Mutating an antibody against a Luteimonas surface-adhesin E family protein

The target was a surface-adhesin E family protein from Luteimonas, possibly a single domain of it: MTRLPPLLASLALLVTVAHTAQAARWLHVATTPGETVVEIDADAISGSGEQVQVWVRYLFGPDAGRVVAGQVAHQAVTLTRVDCGTRSSGVLESGYHDASGRVLRRQAYDAPRMEPIRQGSTMEAVAEQVCG

The starting antibody Fv had these heavy (HC) and light (LC) chains, each numbered sequentially: VH: QVQLVQSGAEVKKPGSSVKVSCKASGGTLFTYAVSWVRQAPGQGLEWMGGIVPIFGATNYAQKFQGRVTITADESTSTAYMELSSLRSEDTAVYYCARRDFFDDDGDDIWGQGTMVTVSS VL: DIQMTQSPSTLSASVGDRVTITCRASRDISRKLAWYQQKPGKAPKLLIYLASYLQSGVPSRFSGSGSGTEFTLTISSLQPDDFATYYCQQNNWNLPPTFGGGTKVEIK

Predicted starting complex, target first:
């Protein structure tokens, strides 16, 4: 008699977990002269002071994919650290994806090598959004 | 500002290998596409191959497939090009260059070049 | 690999002349074409990317045009600093990149 209610509660919890797995909300930041669309996950900007971390997505389009390791990547996604004070950036994690968003390869890095943000670059546009 | 500094000139015998280094100073190669380009004396530019270190991806010109190996070391911001089975026709200046992989830019920063001479 | 045919191979011109260099791709490359300048003993210098975009720091007398298979580099009024060799490059990573044969611009 008491076995059924606990199982229903467990099933309800699993359904709740599934409903919280939502895609990031991508904010458009720039479109390059080559028509690469650059977006950030505006809801997942983290960090404090002058150092910010943000997911950046690059959409190459269906006919503009990049050949990477023998496969065609139509998207790239990076976890990027931006230092707003020094105006520099580096990559903590990177991945490339097919046109449907399926992960083809992903890598994470121990420490990013920070580089000055180049004037006119896509990263300058990202920094303008996340540094305020 | 970012500079690409290459290893020094080399003299090699036919049949041997050469490995040229390209180190970024004041920046990184990691998030860029790094190309290797050679120029024989009095001749034009020839693209050999390249690497995109952030994705661990290489691409090679058909002419050099099987003889060239391009690698990168993120910890030192250095790319390497190794050319094997050297012949006298491989005598050239070898350049590294970087470009933004995510934009469709050209190679805006170049190394100074490395002369490789292949002679018996 | 894409063959890039560049013409002329050598061009004699005077200061003030309008100079036009052409580059033809063996297949459609859209706008993925760059132009470089090279002086003896020096590395190439990027002038133009995506067929028509001027690289930062390059004088406005340089311009590029074209799409598909036919491309031009124009110098509107040749200056003494412009005597050099010019290369086009198809720079689509996928194809992979290839250079034209070069155009040497010499003083007349």
């Amino acid at each position: 008699m008491t076995r059924l209610p606990p199982l229903l509660a467990s099933l309800a919890l699993l359904v709740t977990v599934a409903h919280t797995a939502q895609a990031a909300r991508w904010l458009h930041v720039a479109t390059t002269p080559g028509e690469t669309v650059v977006e950030i996950d505006a809801d997942a900007i983290s960090g404090s002071g002058e150092q910010v971390q943000v997911w950046v997505r690059y959409l190459f389009g269906p006919d503009a994919g990049r050949v990477v390791a023998g496969q065609v990547a139509h998207q790239a996604v990076t976890l990027t650290r931006v230092d707003c004070g020094t105006r520099s950036s580096g990559v903590l994690e990177s991945g490339y994806h097919d046109a449907s968003g399926r992960v083809l390869r992903r890598q994470a890095y121990d420490a990013p090598r920070m580089e000055p943000i180049r004037q006119g670059s896509t990263m300058e546009a990202v920094a303008e959004q996340v540094c305020g | 500002q970012v500079q690409l500094v290459q290893s020094g000139a080399e003299v090699k015998k036919p049949g041997s290998s050469v490995k040229v280094s390209c180190k970024a100073s004041g920046g990184t190669l990691f998030t860029y596409a790094v190309s290797w380009v050679r120029q024989a004396p009095g001749q034009g530019l020839e693209w050999m191959g390249g690497i995109v270190p952030i994705f661990g991806a290489t691409n090679y010109a058909q002419k050099f497939q099987g003889r060239v190996t391009i690698t990168a070391d993120e910890s030192t911001s250095t790319a390497y090009m190794e050319l094997s089975s050297l012949r006298s026709e491989d005598t050239a200046v070898y350049y590294c260059a970087r470009r933004d992989f995510f934009d469709d830019d050209g190679d805006d920063i170049w190394g100074q070049g490395t002369m490789v001479t292949v002679s018996s | 690999d894409i063959q890039m045919t560049q013409s002329p191979s050598t061009l004699s011109a005077s200061v003030g002349d309008r100079v036009t260099i052409t580059c033809r791709a063996s297949r459609d490359i859209s706008r993925k074409l760059a132009w470089y300048q090279q002086k003896p003993g020096k590395a190439p210098k990027l002038l133009i990317y995506l067929a028509s975009y001027l690289q930062s720091g390059v004088p406005s007398r340089f311009s590029g045009s074209g799409s598909g298979t036919e491309f031009t580099l124009t110098i509107s009024s040749l200056q003494p600093d412009d005597f050099a060799t010019y290369y086009c490059q198809q720079n689509n990573w996928n194809l992979p990149p290839t250079f034209g044969g070069g155009t040497k611009v010499e003083i007349k």

All structures and changes in binding described here were predicted, not measured.

The first step mutated HC aspartate 103 to glutamate in CDR-H3, and predicted affinity held level. The longer side chain kept its contact with target Thr122, added hydrogen bonds to it, and reached target Thr32 and Arg118, forming a salt bridge with the latter. These contacts brought no clear benefit, so the mutation was not kept.

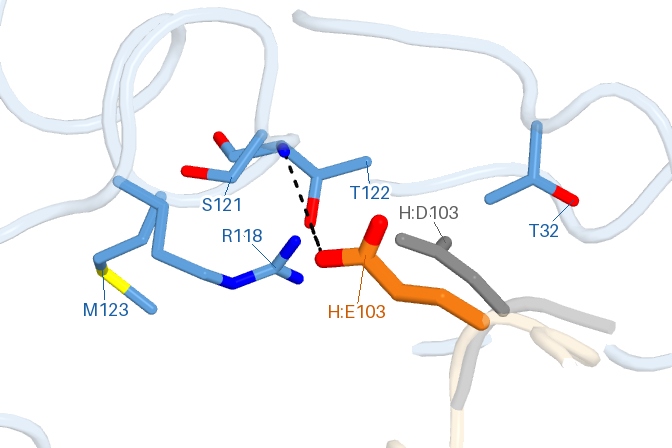
HC aspartate 103 (gray) to glutamate (orange), with target residues including Thr32, Arg118 and Thr122 in blue. Dashes in these pictures mark polar contacts in a single prediction; the discussion ignores those that don't recur across predictions.

Changing HC glycine 56 to tryptophan in CDR-H2 gave a comparable predicted binder. Glycine had only grazed target Arg105, whereas the indole lay against Arg105 and Gln107. Neighboring HC Phe55 traded target Val68 for Ser94, which may have offset any gain.

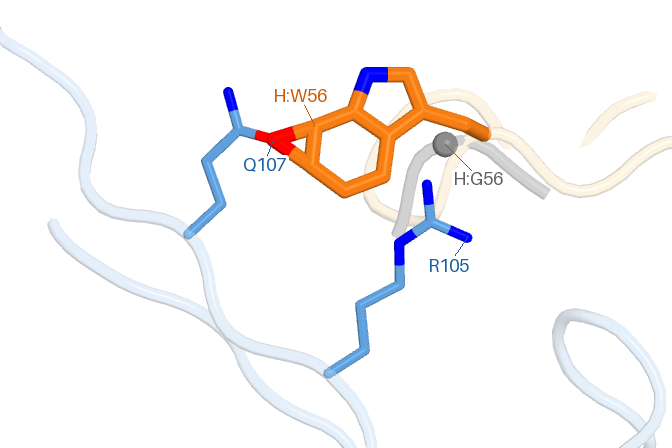
HC glycine 56 to tryptophan, with target Arg105 and Gln107.

With HC threonine 28 mutated to arginine in CDR-H1, the modelled interface neither improved nor deteriorated. Both residues touched target Arg113 and made a backbone hydrogen bond to target Glu115. Placing a positive charge beside Arg113 was apparently tolerated.

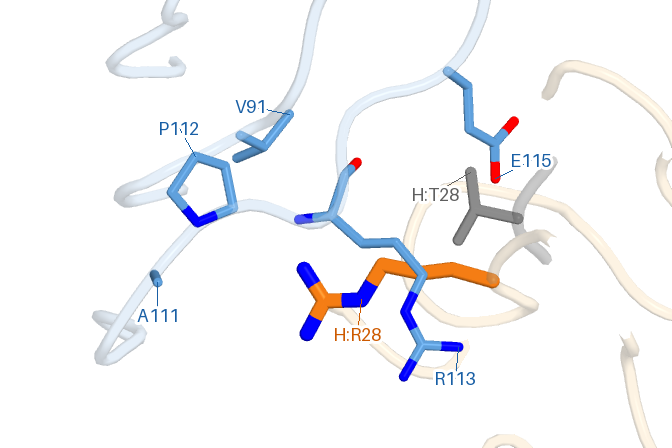
HC threonine 28 to arginine, near target Arg113 and Glu115.

Next door, HC glycine 27 to proline also left predicted affinity about the same. The ring settled against target Glu115, which lost its hydrogen bond with HC Thr28 and its salt bridge with HC Arg98. This suggested that those bonds were dispensable or compensated for. The starting antibody remained the best design so far.

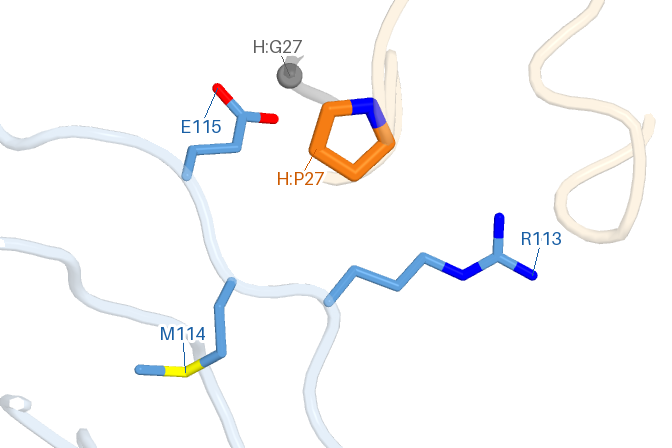
HC glycine 27 to proline, with target Arg113, Met114 and Glu115.

Mutating HC phenylalanine 102 to tryptophan in CDR-H3 made little difference to predicted binding. The larger ring retained target Tyr58 and Ala76 and exchanged Phe60 for Thr78. This patch seemed to accept either aromatic residue.

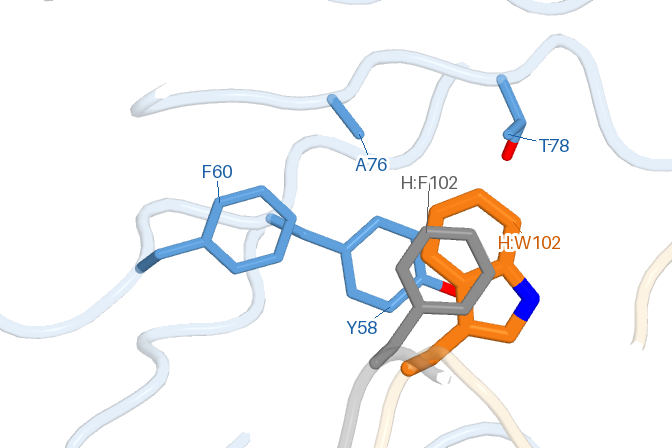
HC phenylalanine 102 to tryptophan, with target Tyr58, Phe60, Ala76 and Thr78.

The following step paired LC arginine 31 to tyrosine in CDR-L1 with LC asparagine 94 to glycine in CDR-L3. Predicted affinity was essentially unchanged, and neither was retained. Hydrogen bonds from LC Arg31 to the backbone of target Pro33 disappeared along with those from LC Asn94 to the backbone of target Gly65 and Val67, so they appeared nonessential.

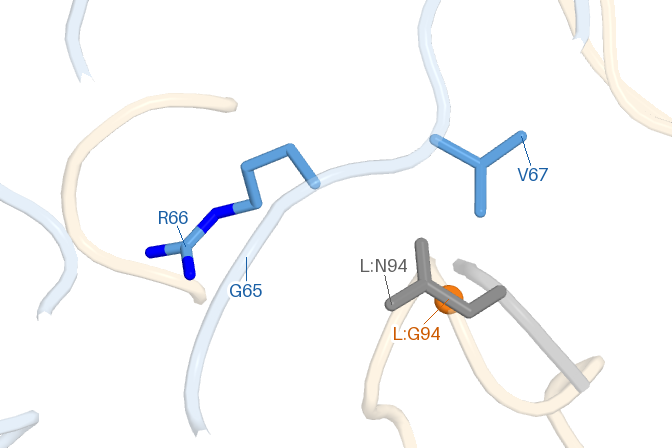
LC asparagine 94 to glycine, with target Gly65, Arg66 and Val67.

LC leucine 95 to aspartate, in CDR-L3, was predicted to boost binding greatly and became the best design so far. Neither residue made steady contact with the target, so direct contacts did not explain the gain. Elsewhere, LC Trp93 came to rest on target Arg66, HC Ala57 met target Ala69, and HC Tyr32 switched its hydrogen bond from target Glu115 to Arg118. The mutation may have acted indirectly, by shifting how the loops sat.

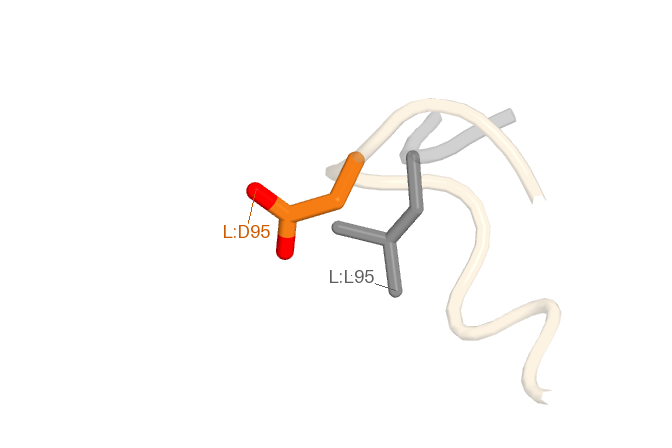
LC leucine 95 to aspartate, with no target residue near enough to be drawn.

On this new background, HC threonine 28 to valine produced a poorer predicted binder and was dropped. Threonine had been touching target Glu115; valine also reached Arg113, and the hydrogen bonds and salt bridge from the HC to Glu115 returned. However, HC Ala57 lost target Val68 and Ala69, and HC Phe101 lost Val68. That nonpolar packing may have mattered more than the bonds recovered.

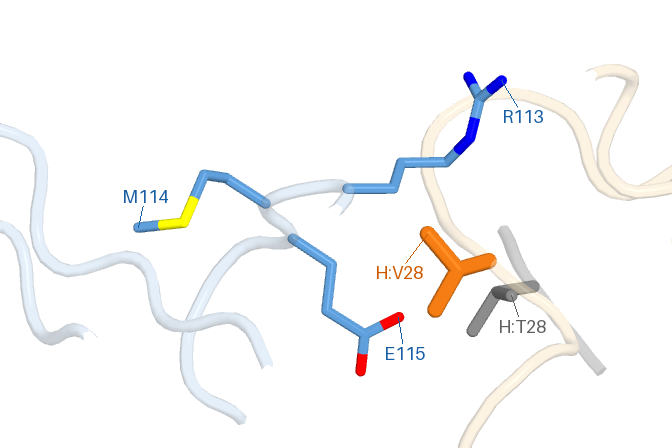
HC threonine 28 to valine, with target Arg113, Met114 and Glu115.

Predicted affinity rose when HC phenylalanine 101 to tryptophan was combined with HC aspartate 103 to glutamate, and both were carried forward. Tryptophan preserved the contacts with target Phe60, Arg66 and Val68 and extended to Ala73 and Ala76, plausibly covering this largely hydrophobic patch more fully. Glutamate kept aspartate's hold on target Ser121 and Thr122, gave up a salt bridge to Arg118, and gained a backbone hydrogen bond to Arg66. This step could not assign the gain to either mutation.

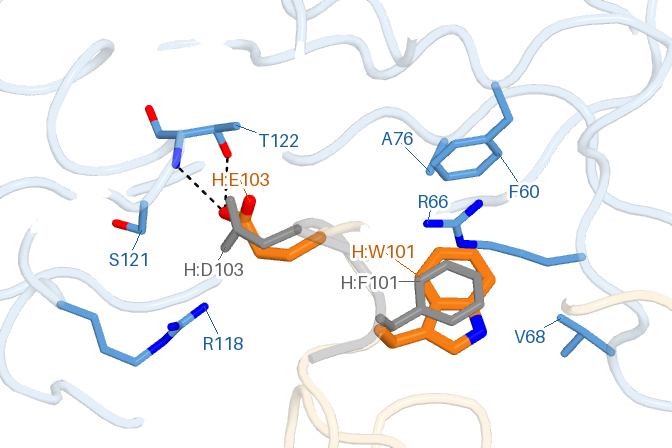
HC phenylalanine 101 to tryptophan and aspartate 103 to glutamate, with target residues including Phe60, Arg66, Val68 and Thr122.

Reverting HC glutamate 103 to aspartate made predicted affinity fall sharply. The shorter side chain lost target Ser121, Thr122 and Arg66 and merely brushed Thr32, while HC Trp101 lost target Phe60, Ala73 and Ala76. Since the two acids had been interchangeable in the starting antibody, glutamate's extra reach probably mattered in this setting, with tryptophan at 101. Glutamate stayed.

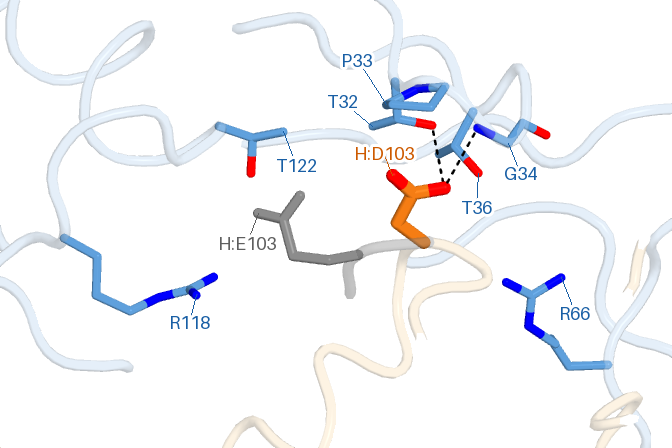
HC glutamate 103 to aspartate, with target residues including Thr32, Arg66 and Thr122.

The modelled interface deteriorated badly with HC phenylalanine 102 to proline. Proline kept target Tyr58 and gained a backbone hydrogen bond to Arg66, but no longer reached Ala76 or Thr78, and HC Trp101 lost its packing against target Arg66 and Ala73. Given that tryptophan had been tolerated here, the position probably needed a large ring, although proline may also have distorted the loop.

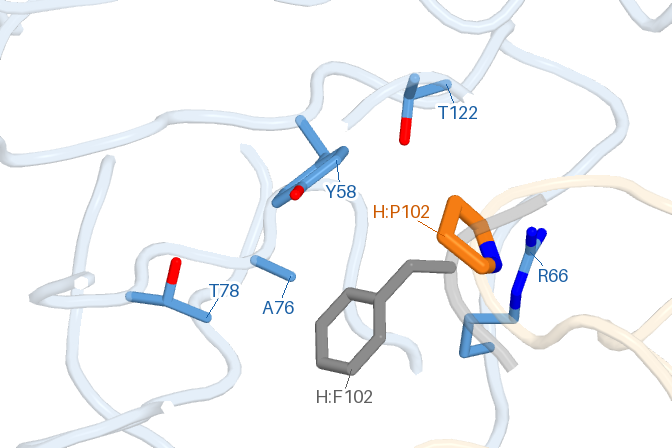
HC phenylalanine 102 to proline, with target residues including Tyr58, Ala76 and Thr78.

HC glutamate 103 to arginine was predicted to diminish binding severely. Arginine touched target Thr32 and Thr122 but made none of glutamate's hydrogen bonds, and HC Asp105 lost its salt bridge to target Arg118. A positive charge likely suited this site poorly, with target Arg66 and Arg118 nearby. The best design so far still had Trp101, Phe102 and Glu103 in its HC.

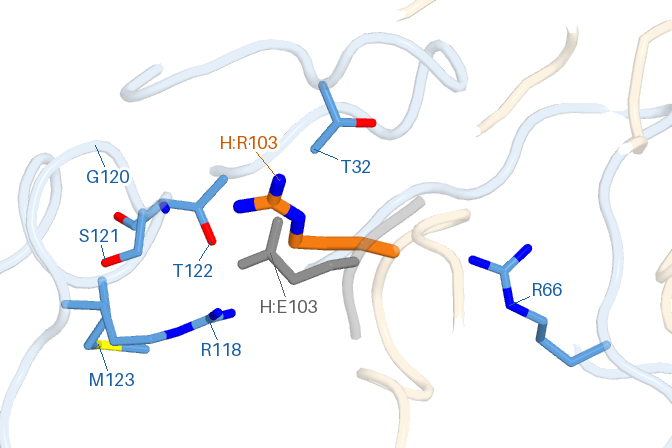
HC glutamate 103 to arginine, with target residues including Arg66, Arg118 and Thr122.

Mutating HC glycine 56 to arginine increased predicted affinity, giving a new best design so far. Glycine had no steady target contact here, and arginine only skimmed the like-charged target Arg105, leaving the gain without a direct explanation. HC Ile54 picked up packing with target Tyr109 and LC Asn94 bonded to the backbone of target Gly65, while CDR-H3 shed some contacts. Any effect was probably indirect.

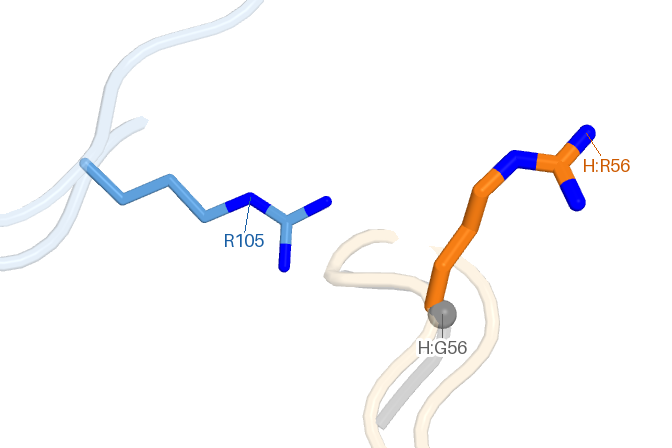
HC glycine 56 to arginine, with target Arg105.

With HC glycine 27 to arginine and HC tyrosine 32 to valine together in CDR-H1, predicted affinity decreased, and the pair was discarded. Arginine formed a salt bridge with target Glu115, which glycine had hardly touched, but valine lost tyrosine's hydrogen bond to target Arg118 and found no steady partner. That loss may have outweighed the salt bridge, though the mutations were not tried separately.

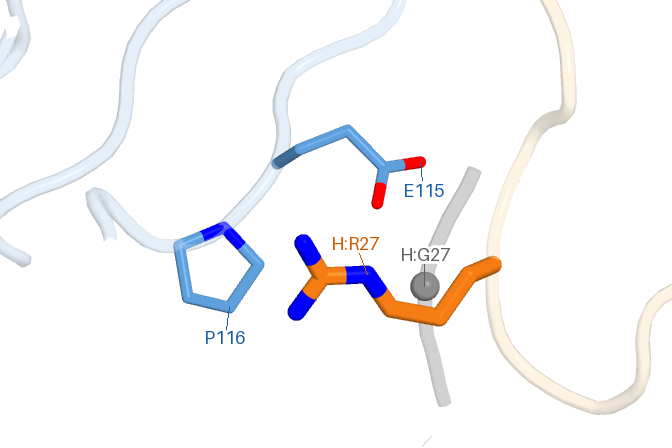
HC glycine 27 to arginine, with target Glu115 and Pro116.

The best design overall, a far better predicted binder than the start, carried LC Asp95 and HC Arg56, Trp101 and Glu103: VH: QVQLVQSGAEVKKPGSSVKVSCKASGGTLFTYAVSWVRQAPGQGLEWMGGIVPIFRATNYAQKFQGRVTITADESTSTAYMELSSLRSEDTAVYYCARRDWFEDDGDDIWGQGTMVTVSS VL: DIQMTQSPSTLSASVGDRVTITCRASRDISRKLAWYQQKPGKAPKLLIYLASYLQSGVPSRFSGSGSGTEFTLTISSLQPDDFATYYCQQNNWNDPPTFGGGTKVEIK

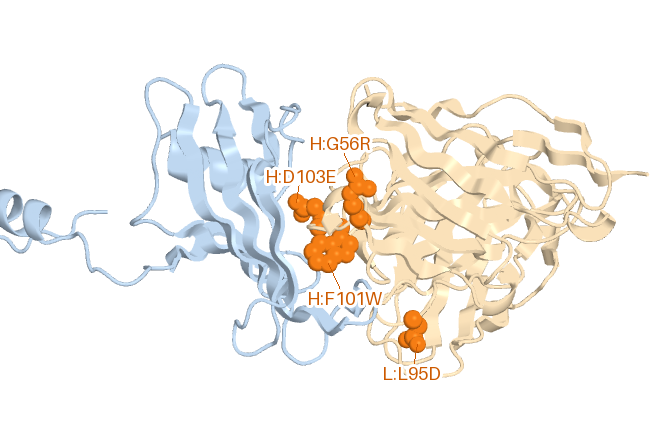
The final complex, with the target in pale blue, the antibody in pale orange and the mutated side chains as orange spheres.

For this target, the predictions favored an interface centered on CDR-H3: tryptophan at HC 101 against target Phe60, Arg66, Val68 and Ala76, an aromatic ring at HC 102 against target Tyr58 and Thr78, and glutamate at HC 103 bonding to target Thr122. Hydrophobic HC Ile54 and Phe55, never varied, covered target Tyr109, Tyr96 and Val68. Aspartate at LC 95 and arginine at HC 56 were favored despite little or no direct contact.

The predictions argued against proline at HC 102, against arginine or aspartate at HC 103 alongside Trp101, and against valine at HC 28. They tentatively supported keeping HC Tyr32 for its bond to target Arg118, and gave no reward for adding bonds to target Glu115.